Mutating a minibinder against a restriction endonuclease S subunit

The target was restriction endonuclease subunit S from Lactobacillaceae, or possibly one domain of it: MNDNLVKFAEVLFSEEFNSNEEILLSNYLLPKRGRNLLKKNVIPGKFPVVAGGLKPTAFHNTYNTKTPVVTISASGANAGYVQIWGQPVWSSDSSYIDTTITKNVYFWYLLLKKYQKQIFDAQTGSAQPHIYPKHIGNLLIPNISENSIKKFNTLISPIFDKIFQNDTENNK

The starting design was a minibinder of 77 residues: MSRRDRMEAAFLALLERLKAEVGDPSQYEPVRARYRAEVREILARYGGSPSDARFYLRILDNVVDYLYERAERRARR

The predicted pose of the binder on its target:
């Protein structure tokens, strides 16, 4: 269900990338780095702990993000893996973009998802791959006006509301 | 592939066609009437709910309005 809703939003997103000029993503924003949470300090709870993998490593009793939030895994074979959450999370070995950074979180999720392969290709460290905020900031993206970003984010918000509603219902 | 998956794929295909079609403002009302009828046909074919109808009509109405408004702005330049 949610895969086709994300594809629905992606089809709309392709219309906004017709600029001939590219600019560094860091001219718009940088993700914040998460805060490490040692296993011994985890107190069982409902908030995902988001680290280097594709799935939460634990569920903790508190969080360090606002919602919605995009997470970007920081270490391991899947460093750079982009996810979006309709609930607060504890970002640990990951970076995040939440509403403390931008109100247009859905737009940035779709953009980073489009660049997922390039983000994976930017991994550094042969023994332990890493992706940090600077790797995200160094992406070259079309120069899109802030007004266009805001309009598009508003257009697609109902799709993400539905996605997060479905996630809540499936977890019950 | 489930019935719901096929329904969602049909709505995705409808969206793709609308993106390619929208441009001429004189076609706004005929285009609107057609995709709203196609929503009903897709729901009937795949057993979609009234909730599905409200969701897809809301999204498609908003998207088509956005695309025509953008087309008008580009024509004024």
């Amino acid at each position: 269900m949610n895969d086709n809703l994300v594809k629905f939003a992606e089809v709309l997103f392709s219309e906004e990338f017709n600029s001939n000029e590219e600019i560094l993503l860091s001219n718009y924003l940088l993700p914040k780095r998460g805060r490490n949470l040692l296993k011994k300090n985890v107190i069982p709870g409902k908030f995902p702990v988001v680290a280097g993998g594709l799935k939460p490593t634990a569920f903790h009793n508190t969080y360090n993000t606002k919602t919605p939030v995009v997470t970007i895994s920081a270490s391991g074979a899947n460093a750079g893996y982009v996810q979006i959450w309709g609930q607060p999370v504890w970002s640990s070995d990951s970076s995040y973009i939440d509403t403390t950074i931008t109100k247009n979180v859905y737009f940035w999720y779709l953009l980073l998802k489009k660049y997922q392969k390039q983000i994976f290709d930017a991994q550094t460290g042969s023994a332990q791959p890493h992706i940090y905020p600077k790797h995200i900031g160094n992406l070259l993206i079309p120069n899109i006006s802030e007004n266009s970003i805001k309009k598009f984010n508003t257009l697609i918000s109902p799709i993400f509301d539905k996605i997060f509603q479905n996630d809540t219902e499936n977890n019950k | 592939m489930s019935r719901r998956d096929r329904m969602e794929a049909a709505f995705l295909a409808l969206l793709e066609r609308l993106k390619a079609e929208v441009g001429d403002p004189s076609q706004y009302e005929p285009v609107r009437a057609r995709y709203r009828a196609e929503v009903r046909e897709i729901l009937a074919r795949y057993g979609g709910s009234p909730s599905d109808a409200r969701f897809y009509l809301r999204i498609l109405d908003n998207v088509v309005d956005y695309l025509y408004e953008r087309a008008e702005r580009r024509a004024r330049r």

The site was mostly helical. Target residues L5, F8, V11, L12, L155, P158 and I159 offered a nonpolar surface, accompanied by polar N4 and charged E15, E16, K151 and K162. Helix 1 of the binder lay along the target's N-terminal segment, while helix 3 touched both that segment and the stretch from K151 to K162. All structures and outcomes described here were computed rather than measured, with each design judged at its predicted interface. Each trial was built on, and compared with, the best design so far, called the incumbent.

Trial 1 made R4K in binder helix 1 and ranked about the same. The arginine had rested against target M1, whereas the lysine only grazed target N166. The contact with M1 therefore seemed dispensable, and the starting design remained the incumbent.

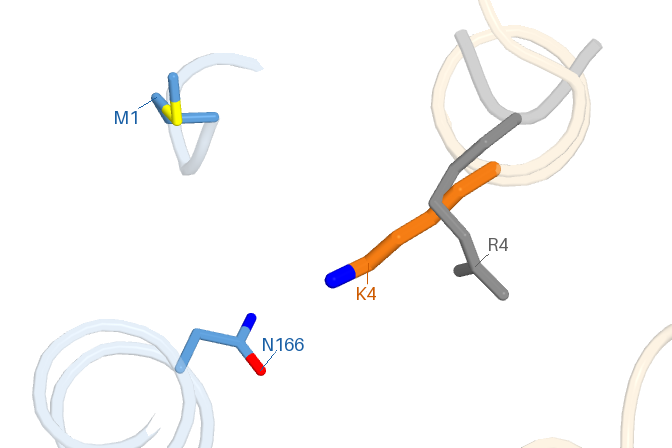
R4K is shown with target M1 and N166, with the old side chain in gray, the new one in orange and target residues in blue. Here and below, any dashes link polar atoms that lie close in one sampled model; the text goes by what most predictions agree on, which may be fewer bonds.

Trial 2, N62F in helix 3, ranked far lower. The phenylalanine packed against target L155, which the asparagine had hardly reached, but binder K19 lost its hydrogen bond to the backbone of target V11. The bulky ring may have shifted the binder, buying local packing at a cost elsewhere.

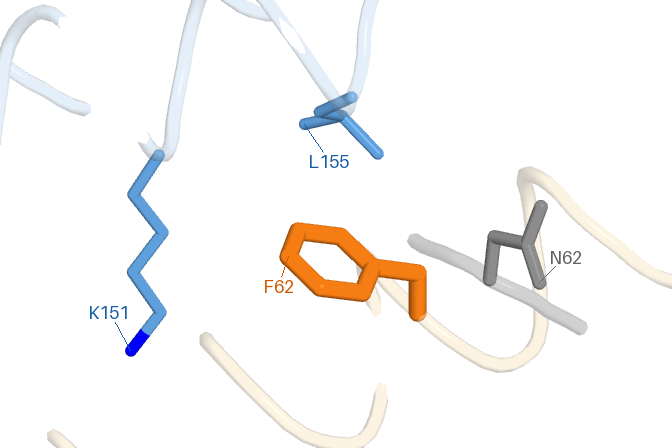
N62F is shown with target K151 and L155.

In trial 3, E8Y in helix 1 ranked lower. The glutamate had touched target M1 and N4. The tyrosine packed against target N4, L5 and F8 and hydrogen-bonded to the backbone of N4 and F8, while binder L12 lost contact with target K7. These richer contacts did not readily explain the decline.

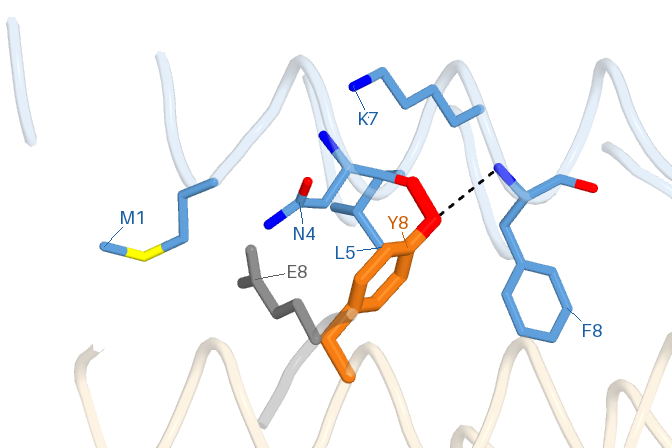
E8Y is shown with target M1, N4, L5, K7 and F8.

Trial 4 introduced L15M in helix 1, and the ranking was essentially unchanged. Leucine had reached target F8, V11 and L12, but methionine retained only F8. A flexible nonpolar chain against that ring was apparently adequate, though the mutation was not kept.

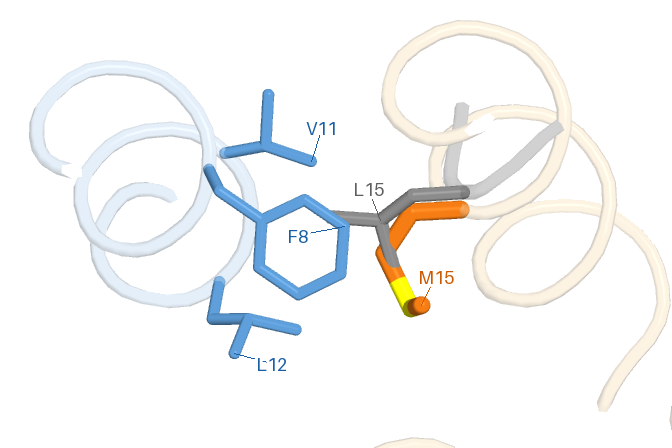
L15M is shown with target F8, V11 and L12.

With F55Y in helix 3, trial 5 ranked far lower. Phenylalanine had bridged the two target segments, touching L5 on one and I159 and K162 on the other. Tyrosine lost the L5 contact, suggesting that its added hydroxyl fitted poorly in this largely nonpolar spot.

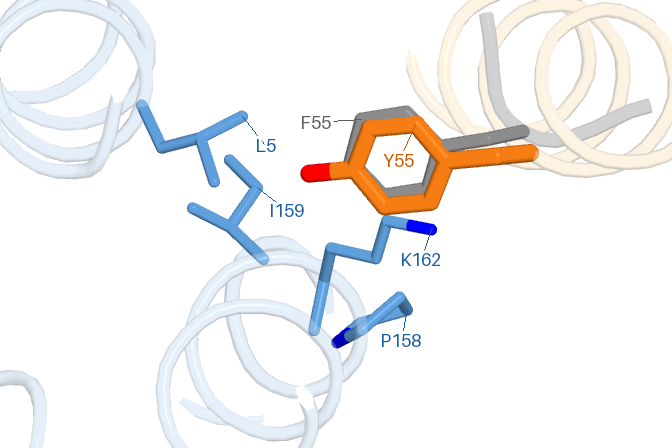
F55Y is shown with target L5, P158, I159 and K162.

Trial 6 combined E8D and K19A in helix 1 with I59V in helix 3, and it ranked lower. The aspartate no longer reached target N4, and the valine lost target F8 and only skimmed P158 and I159. The alanine gave up the lysine's backbone hydrogen bond to target V11 and its salt bridge with target E15. Shortening three side chains had thinned the interface, but this trial alone could not assign the blame.

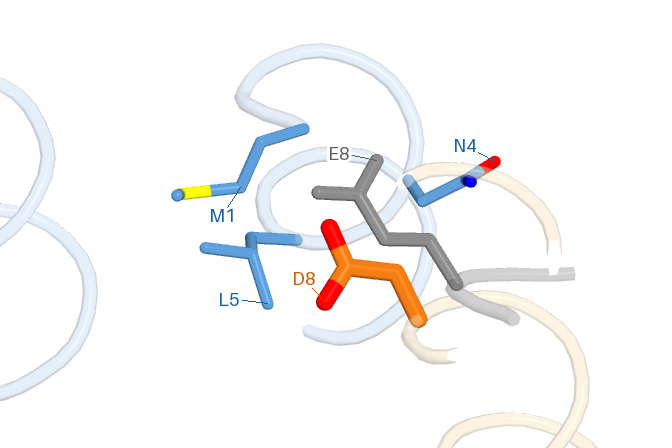
E8D is shown with target M1, N4 and L5.

Trial 7 made I59V alone, ranked higher and became the incumbent. Valine kept the isoleucine's contacts with target F8 and I159 but released P158, and binder V63 gained contact with target L155. The smaller branched side chain may have let helix 3 settle more comfortably. The decline in trial 6 thus probably involved E8D, K19A or both.

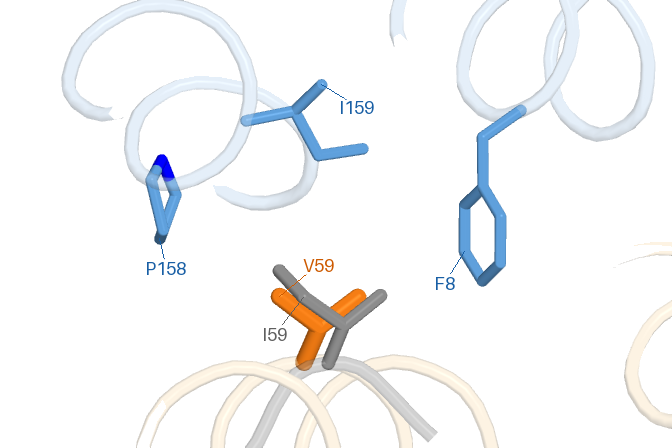
I59V is shown with target F8, P158 and I159.

Trial 8 added E8D together with S51D and Y66F in helix 3, and it ranked about level with the incumbent, which stayed. Binder D8 touched target F8 as well as N4, while D51 lacked the serine's faint contact with target K162. Binder F66 could not form the tyrosine's hydrogen bond to target E16. New packing of binder F11, F55 and Y56 against target F8 may have offset that loss.

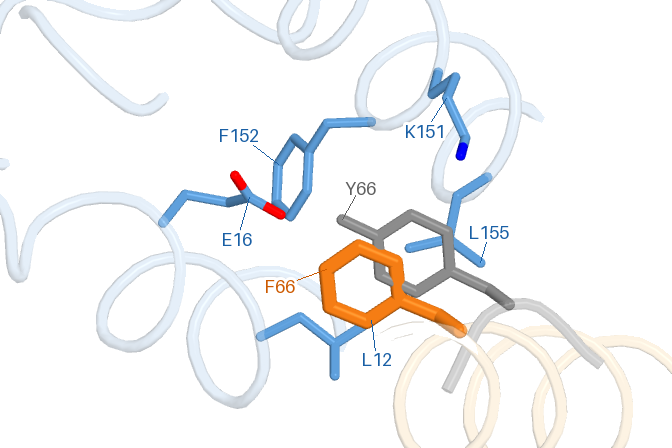
Y66F is shown with target L12, E16, K151, F152 and L155.

Trial 9, E8L alone, ranked far lower. Leucine kept the contact with target N4 and added F8, but distant binder R70 lost its salt bridge with target E16. That indirect loss may have outweighed the new nonpolar contact.

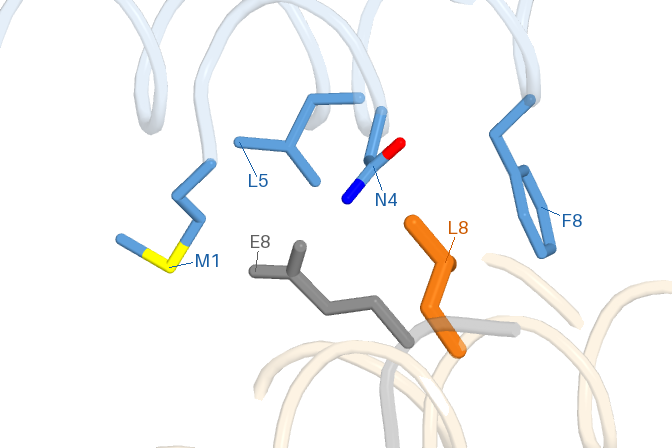
E8L is shown with target M1, N4, L5 and F8.

In trial 10, E8V together with R58M and R70H in helix 3 ranked lower. Valine and methionine kept their predecessors' contacts with target N4 and P158, respectively. Histidine, shorter than arginine and usually uncharged, exchanged the salt bridge with target E16 for a hydrogen bond to the backbone of target E15. The missing salt bridge was again a plausible cause, although R70H was never tested alone.

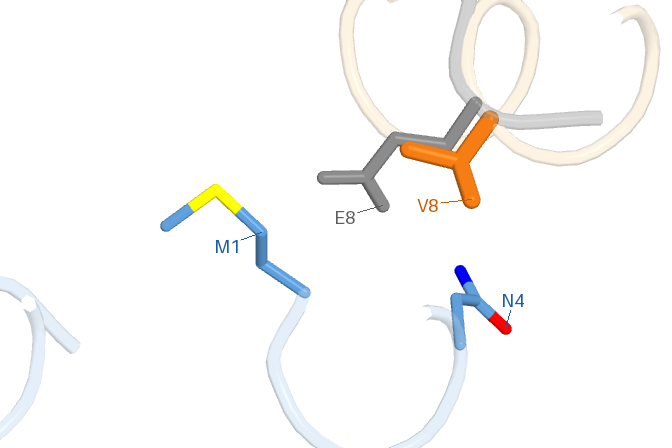
E8V is shown with target M1 and N4.

Trial 11 brought together E8L, E16Q and R58M on the binder and ranked higher, so all three joined I59V in the incumbent. The mutated residues kept their respective target partners, N4, V11 and P158. Elsewhere, binder F11 gained target F8, binder Y66 gained target K151, and binder K19 traded its salt bridge with target E15 for a hydrogen bond to the backbone of target S14. Unlike in trial 9, the binder's R70 salt bridge survived. Removing a negative charge from helix 1 near target E15 may have helped, as may placing methionine against nonpolar P158, but no single mutation could be credited.

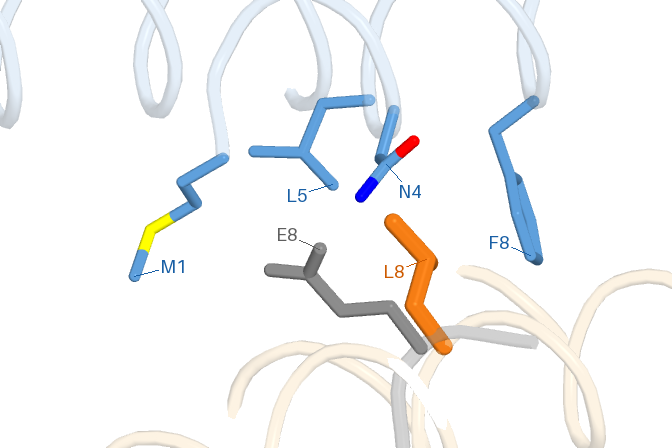
E8L is shown with target M1, N4, L5 and F8.

Trial 12 applied Y66F alone to this incumbent and ranked far lower. The ring still lay against target K151, F152 and L155, but its hydrogen bond and packing with target E16 disappeared, as did the packing of binder R70 against that residue. The hydroxyl appeared important here, although its removal had been tolerated among the different residues of trial 8.

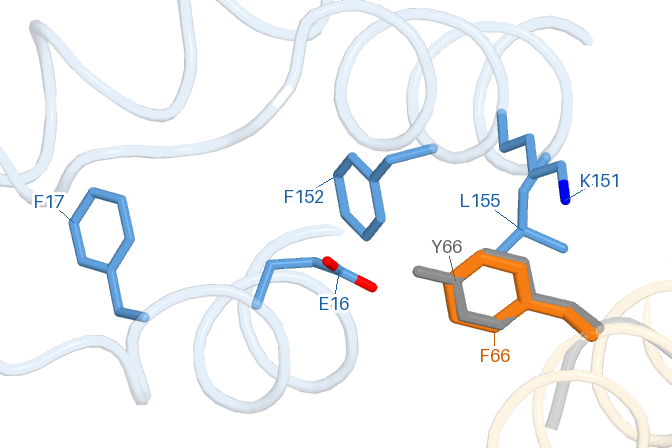
Y66F is shown with target E16, F17, K151, F152 and L155.

Trial 13, D5E in helix 1, left the ranking about where it was and was not retained. Aspartate had hydrogen-bonded to target N4, which the longer glutamate merely brushed. That bond apparently contributed little.

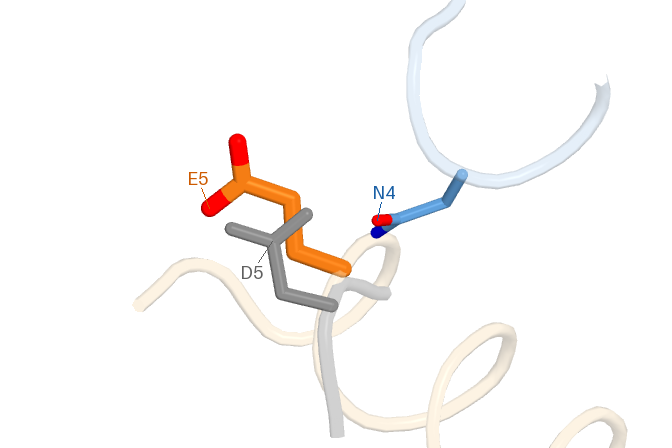
D5E is shown with target N4.

With Y66H, trial 14 ranked lower. Histidine preserved the hydrogen bond to target E16 and the contact with L155, but lost target K151 and F152. The decline was smaller than with phenylalanine, suggesting that both the polar tip and the reach of tyrosine mattered in this incumbent.

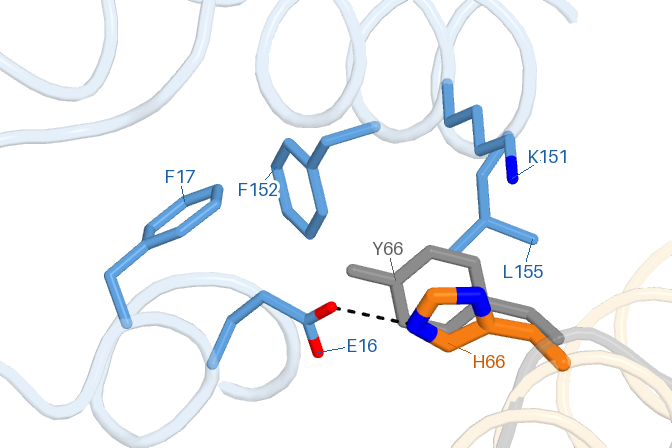
Y66H is shown with target E16, F17, K151, F152 and L155.

Trial 15 combined R3D in helix 1 with S51D and Y66F, and it ranked far lower. Binder position 3 had no lasting target contact before or after, and position 51 lost its light touch on target K162. Binder F66 lost the hydrogen bond to target E16 and the packing against K151 and F152. The result agreed with trial 12, though the added negative charges may also have contributed.

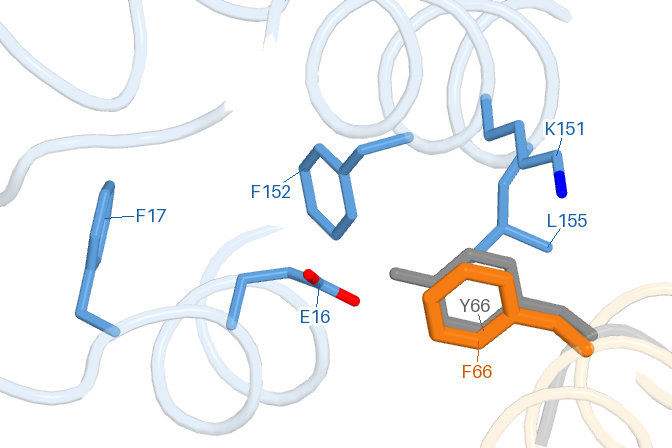
Y66F is shown with target E16, F17, K151, F152 and L155.

The best design overall came from trial 11, carried E8L, E16Q, R58M and I59V, and ranked far higher than the start, with a confidently predicted interface: MSRRDRMLAAFLALLQRLKAEVGDPSQYEPVRARYRAEVREILARYGGSPSDARFYLMVLDNVVDYLYERAERRARR

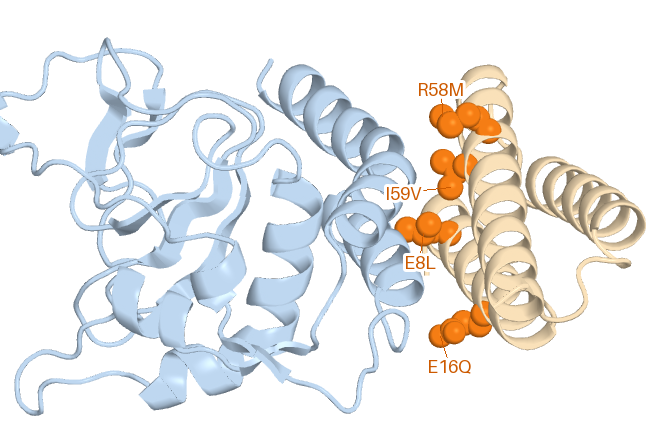
The final complex is shown with the target in pale blue, the binder in pale orange and side chains that differ from the start as orange spheres.

Against this target, the predictions favored a nonpolar center, with binder F11, L12, L15, Y56 and L60 gathered around target F8 and binder V63 against target L12. They preferred phenylalanine at binder position 55, spanning target L5 and I159, and a compact valine at 59. Around that center they favored polar side chains with reach: lysine at 19 for the target backbone, and tyrosine at 66 and arginine at 70 for target E16. Leucine at binder position 8 was favored only in company with glutamine at 16 and methionine at 58. The changes to avoid on the binder were tyrosine at 8 or 55, phenylalanine at 62, replacement of Y66 on its own and, less certainly, shorter residues at 19 or 70.